Redesigning a minibinder against a tRNA methyltransferase

The target was tRNA (guanine(46)-N(7))-methyltransferase from Bacillota, possibly a single domain of it.

Target sequence: MELSNVRAIPTNIEKIDEFFNENSISRIYINFCNPWPKKRHHKRRLTHPNFLAKYNKLLVEEGEIHFKTDDDNLFEASLEYFNENGFEVILITYDLANFDYPQNIETEYENKFKSLGIKIKFLIAKKK

Starting binder: DFEFYIILLSGLPDELTGDEFVKYLEEILDTMLEMVKKRSGNEEFVKKIEKELEKKLDDAKEYAKKNEKISQNKFLKVALDFADFIDNSSKNQ

Co-folded model of the target and the binder:
Amino acid sequence: MELSNVRAIPTNIEKIDEFFNENSISRIYINFCNPWPKKRHHKRRLTHPNFLAKYNKLLVEEGEIHFKTDDDNLFEASLEYFNENGFEVILITYDLANFDYPQNIETEYENKFKSLGIKIKFLIAKKK
Amino acid sequence: DFEFYIILLSGLPDELTGDEFVKYLEEILDTMLEMVKKRSGNEEFVKKIEKELEKKLDDAKEYAKKNEKISQNKFLKVALDFADFIDNSSKNQ
Repeated sequence: MELSNVRAIPTNIEKIDEFFNENSISRIYINFCNPWPKKRHHKRRLTHPNFLAKYNKLLVEEGEIHFKTDDDNLFEASLEYFNENGFEVILITYDLANFDYPQNIETEYENKFKSLGIKIKFLIAKKK
Repeated sequence: DFEFYIILLSGLPDELTGDEFVKYLEEILDTMLEMVKKRSGNEEFVKKIEKELEKKLDDAKEYAKKNEKISQNKFLKVALDFADFIDNSSKNQ
């Protein structure tokens, strides 16, 4: 029996919309993705508007993107990307470790950042 | 240069039986491993990921023996930990 309701998407797949039907994904997690700090590489960011347009089509109504990063520049840019490209940011923190969010799924990699004193930025963007 | 994400589709139950927990984890972790194999020619990296997959599944089987009902969040934690492991390991190549 094939488990069709859970999938992983590699970060360099340009054709995510060929992999899934429209309105079929309940939630997308983007954790600690490559910040691509040079402007010429920004379209490789998983939160870039080109990808957001694809996520928006694939997400169900009220579908959510849960976004975590340690990189301040990526987070601020991504906040703008979400707001301008069909998402509403419904939850945001610049210090997840000290934020009251009991539903947080804390990973081992996330614990590594916390032990180093690195603040994790987190937001939930909901499909409009 | 090589990052993974977990995408949850609708229909995953809030609570899983031990059998469902192991079955669904095996499916998604194997899917991630197949993607690694298709995109990496680095045998040592692939072996490292295979070893971690085996560890995650063994731990999941032990957890399922001790827990009649398993939250969706526990499933997600294991799957996301594996995805993060792949990403972190790829950056150290």

All structures and outcomes here were predicted by computation, and none was tested experimentally.

The first mutant carried D1N at the binder's N-terminus, where the aspartate grazed target T11 and W36. The change was expected to leave affinity about the same, so the starting design remained the incumbent. The asparagine only brushed target N34, and binder E3 lost a backbone hydrogen bond to target T11. Position 1 was probably too peripheral to matter much.

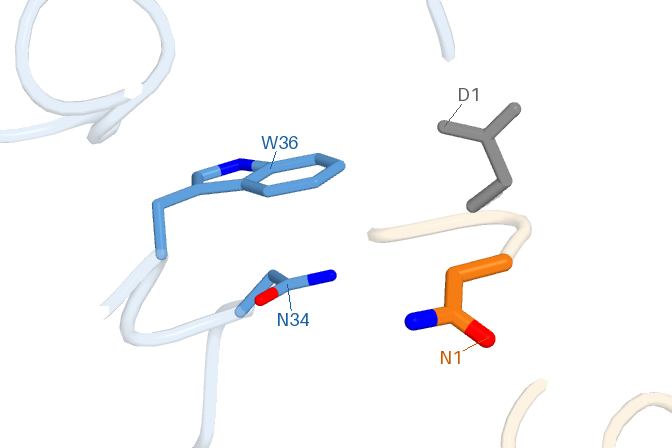
D1N near target N34 and W36, with the old side chain gray, the new one orange and target residues blue. Dashes in these pictures mark polar contacts in a single prediction; some don't hold up in repeat predictions, and the text doesn't count them.

The next mutant combined F4I and I6W in the binder's strand with F75R in its third helix. F4 had rested on target P10, I6 on target A8, and F75 on target V6. When these changes entered the incumbent, predicted binding weakened. No reliable complex emerged, although crowding by tryptophan or a charge in a nonpolar contact could have been responsible.

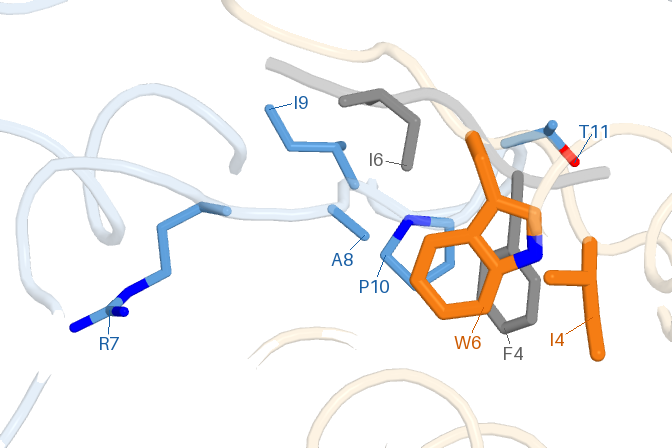
I6W and F4I, laid onto the earlier pose beside target A8, I9 and P10.

Y5E was tried with K23E and Y24D. The strand residue Y5 had lain against target I9 and L46, while the other two, in the first helix, had no lasting target contact. The modelled interaction suffered, and the binder's placement became uncertain. A carboxylate among hydrophobic side chains was one plausible cost.

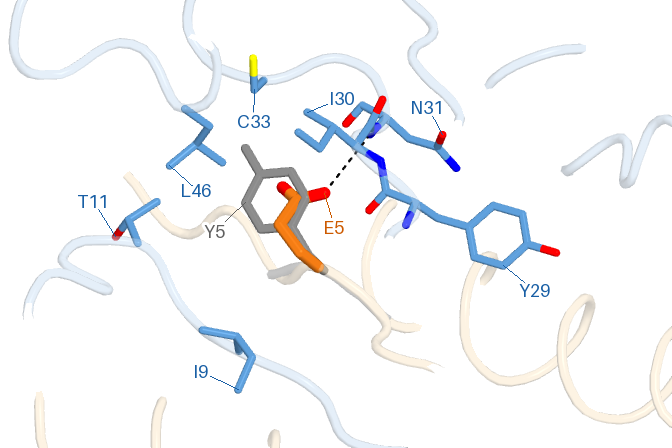
Y5E with target I9, I30 and L46.

F4Y and S10G altered the binder's ring on target P10 and a loop serine whose backbone bonded to target S26. With this pair, affinity was predicted to decrease. There was no dependable pose to explain why, though glycine may have loosened the end of the strand.

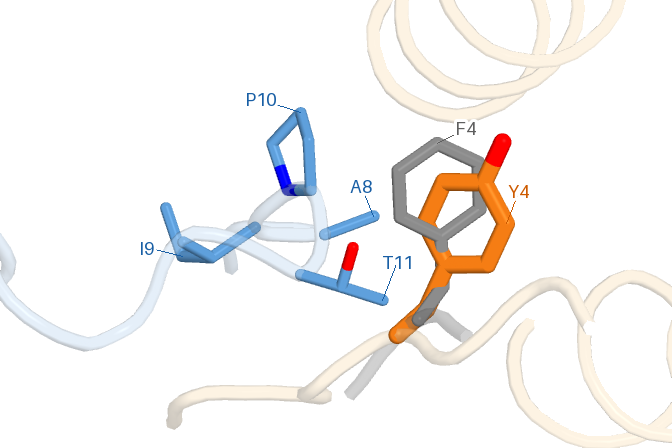
F4Y beside target A8, I9, P10 and T11.

Another mutant joined E3R, F4N and L80R. E3, just before the strand, had touched target T11, C33 and N34; F4 had covered target P10; and L80, in the third helix, had met target I105 and T107. Introducing them gave looser predicted binding and no settled arrangement. Exchanging two hydrophobic residues for polar ones probably sacrificed useful packing.

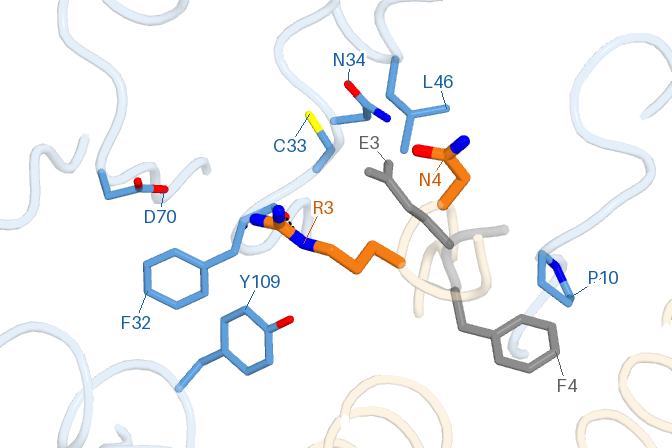
E3R and F4N near target P10, C33 and N34.

L9Y replaced a strand leucine lying against target N5, F20 and I25, while D81Y replaced a third-helix aspartate beside target T107 and E108. Carrying both, the binder was predicted to bind worse than the incumbent and could not be placed reliably. Any relief of charge repulsion at target E108 was apparently outweighed, perhaps by the bulk of either ring.

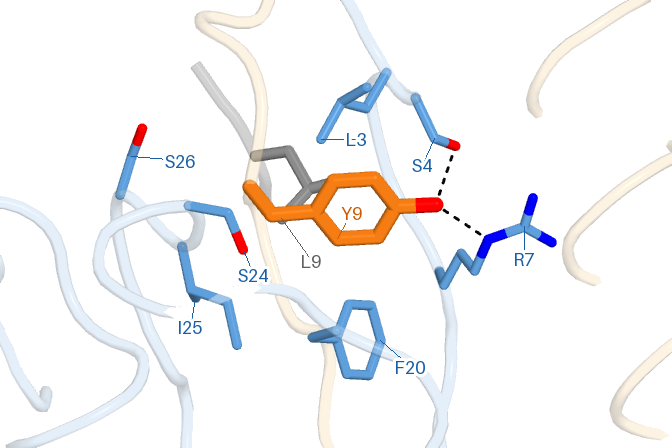
L9Y with target R7, F20 and I25.

Y5N came with R39N, removing the binder's ring from target I9 and L46 and a first-helix arginine that skimmed target P10, T11 and N12. The pair was expected to leave affinity essentially intact, and the incumbent stayed. The new residue 5 hydrogen-bonded to target N31 and touched target C33. Binder I7 lost its backbone bond to target R7 and took over the one from binder I6 to target Y29. The strand seemed to have found an alternative pairing, which may have offset the lost packing.

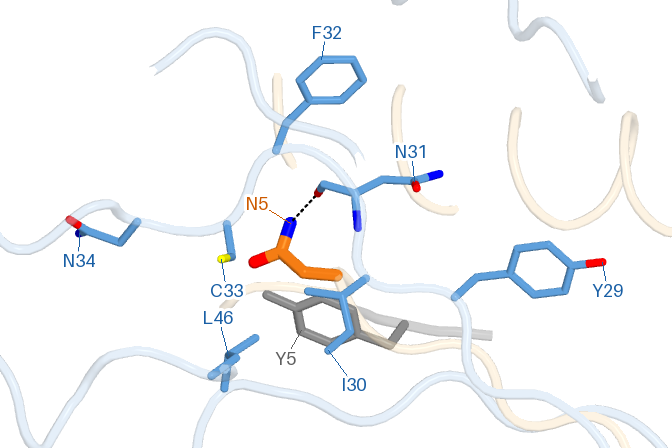
Y5N near target N31, C33 and L46.

Y5N was then combined with E27V and D81Y. Besides the tyrosine on target I9 and L46, this replaced a first-helix glutamate that scarcely reached target M1 and the aspartate bonded to the backbone of target E108. When these entered the incumbent, computed binding weakened, with no trustworthy pose. Because Y5N had been tolerated before, suspicion fell on its companions, although neither was tested alone.

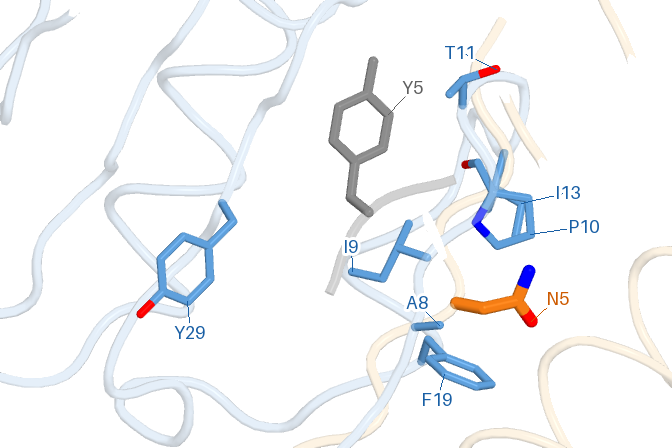
Y5N, laid onto the earlier pose near target I9, P10 and T11.

L9I, K23E and L80S followed. L9 had nestled against target F20 and I25, L80 against target I105 and T107, and K23 had no steady partner. The predicted interaction suffered, and its geometry was unresolved. Serine may have been too small and polar to replace leucine, or isoleucine's branching may have fitted poorly.

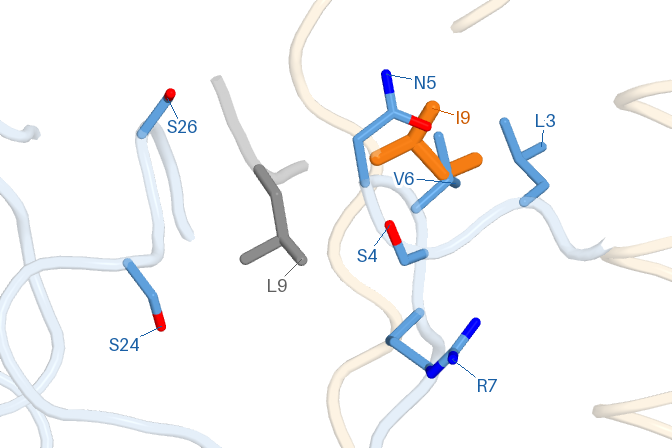
L9I, laid onto the earlier pose beside target N5, V6 and R7.

Y5I alone replaced the strand tyrosine that contacted target I9 and L46. In this case affinity was predicted to increase, and the mutant became the incumbent. Isoleucine kept the backbone bond to target I9 and the contact with target L46, while binder Y24 gained contact with target S4. A hydrophobic, beta-branched residue probably suited both the strand and its nonpolar surroundings.

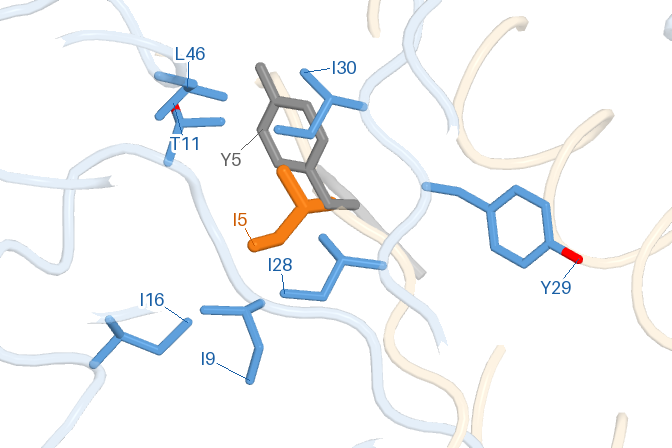
Y5I among target I9, I28, I30 and L46.

E3Y, I6Y and I7V were made on this new background. E3 had hydrogen-bonded to target T11 and N34, I6 had contacted target A8 and Y29, and its strand neighbor I7 had met target I9, F20 and I25. Introducing them gave looser modelled binding. Y6 preserved its predecessor's contacts, but Y3 lost the hydrogen bonds, and V7 lost both the contact with target I9 and the backbone bond to target R7. Frayed strand pairing was a likely cause.

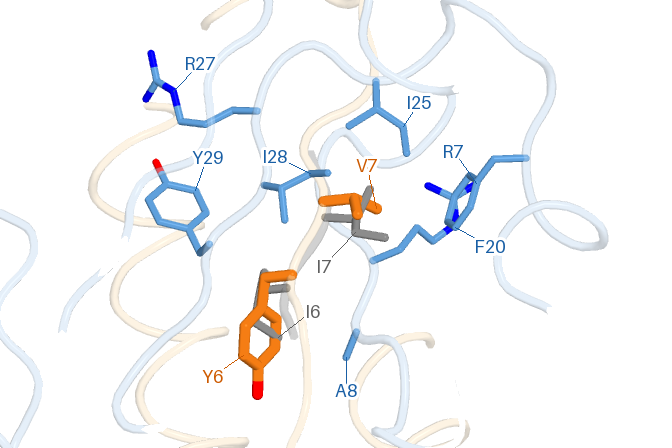
I7V and I6Y with target R7, A8, F20, I25 and Y29.

E3M accompanied L76F and K77R in the third helix. E3 had bonded to target T11 and N34, L76 had sat against target V6, Y29 and I105, and K77 had engaged target I105 and E106. Carrying these changes, the binder was predicted to bind far worse than the incumbent. With no credible complex to inspect, lost polar bonding and crowding by phenylalanine remained conjectures.

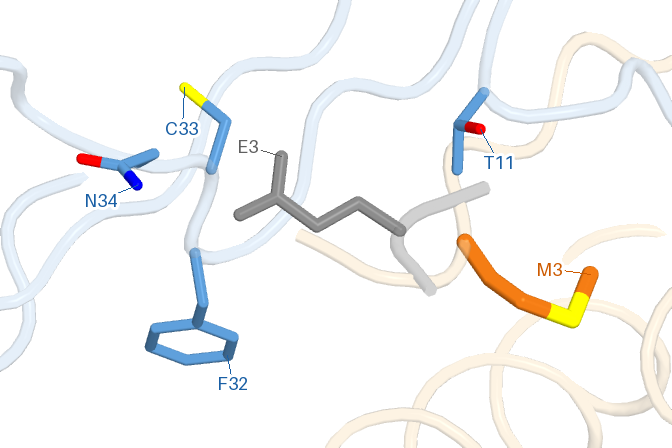
E3M beside target T11, F32, C33 and N34.

E3Q was tested with I28V and A83M. E3 had lain along target T11, C33 and N34, and the binder's first-helix I28 along target V6, R7 and A8; A83, in the third helix, had no regular contact. The set was expected to raise affinity and was carried forward. Q3 kept the glutamate's contacts and added hydrogen bonds to target T11 and the backbone of target F32. M83 reached target N31, whereas V28 made only glancing contact. An amide can donate hydrogen bonds as well as accept them, which may have helped, but its contribution was not isolated.

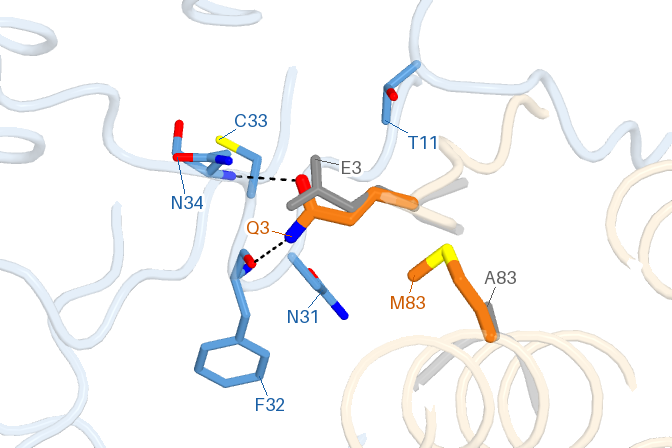
E3Q and A83M with target T11, N31, F32 and N34.

F75L shrank the third-helix residue resting on target V6. When it entered the incumbent, predicted binding improved, and it was kept. Leucine still touched target V6, and binder V28 now settled against target R7 and A8. Target E108 lost a salt bridge with binder K56, but also an unfavorable neighbor in binder E52. The smaller side chain perhaps let the helices seat better.

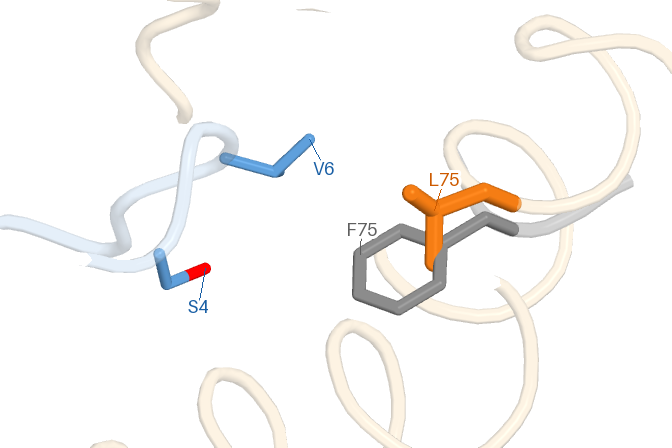
F75L near target S4 and V6.

S10K and M35S replaced the loop serine, by then hydrogen-bonded to target S24, and a first-helix methionine on target P10. The computed interaction benefited, giving a new incumbent. K10 retained the backbone bond to target S24, added bonds to target N5 and N23, and lay against target V60. S35 hardly reached target P10. The lysine's longer reach offered a likely explanation, though the two changes were never separated.

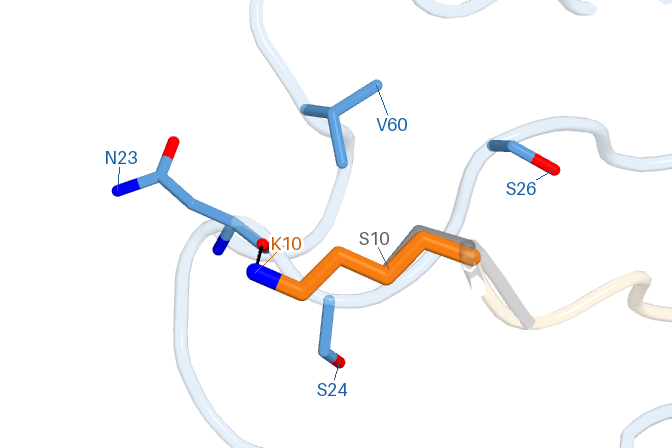
S10K with target N23, S24, S26 and V60.

I5Y, L8V and K56R came together. In the strand, I5 had been touching target I9 and L8 target R27, while K56, in the second helix, no longer had a stable partner. With these changes, affinity was predicted to increase, and all were retained. Y5 reached into a largely hydrophobic pocket including target I9, I16, I28, I30, L46 and Y55. V8 added contact with target Y29, and R56 formed a salt bridge with target E108. Tyrosine had earlier lost to isoleucine here, so either the remodelled interface accommodated it better or its companions supplied the gain.

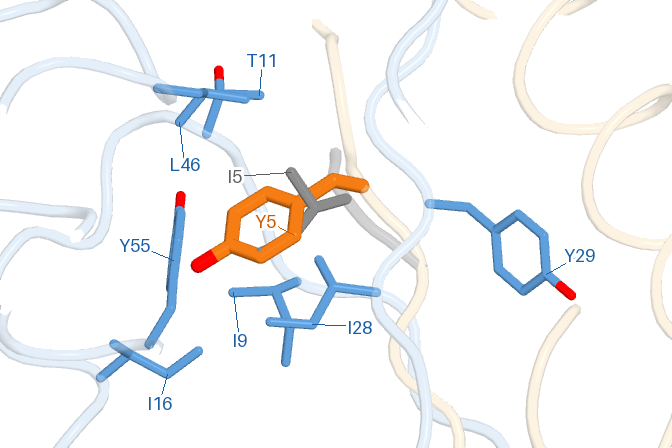
I5Y among target I9, I16, I28, L46 and Y55.

This mutant was the best design overall and was predicted to bind far better than the start. It carried E3Q, L8V, S10K, I28V, M35S, K56R, F75L and A83M.

Final binder: DFQFYIIVLKGLPDELTGDEFVKYLEEVLDTMLESVKKRSGNEEFVKKIEKELEKRLDDAKEYAKKNEKISQNKLLKVALDFMDFIDNSSKNQ

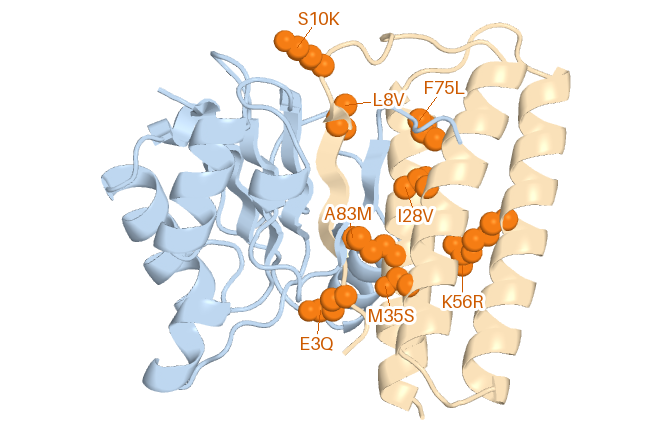
The final complex, with the target pale blue, the binder pale orange and side chains differing from the start as orange spheres.

The predictions favored a binder whose residues 3 to 10 paired through their backbone with two target segments, N5 to T11 and S24 to Y29. Along the strand they favored largely hydrophobic side chains: phenylalanine at 4 over target P10, isoleucine or tyrosine at 5 depending on context, and aliphatic residues at 6 to 9, with 7 and 9 facing target F20 and I25. Glutamine at 3 and lysine at 10 secured the ends with hydrogen bonds.

From the helices, the predictions favored leucines at 75, 76 and 80 against the surface formed by target V6, Y29, I105 and T107, and the best design set arginine at 56 opposite target E108. They disfavored mutants that put charged or small polar residues at hydrophobic positions 4, 75 and 80, glutamate at 5, or aromatic rings at 6, 9, 76 and 81. Those warnings all came from combined changes, so each applied more firmly to the combination than to any single residue.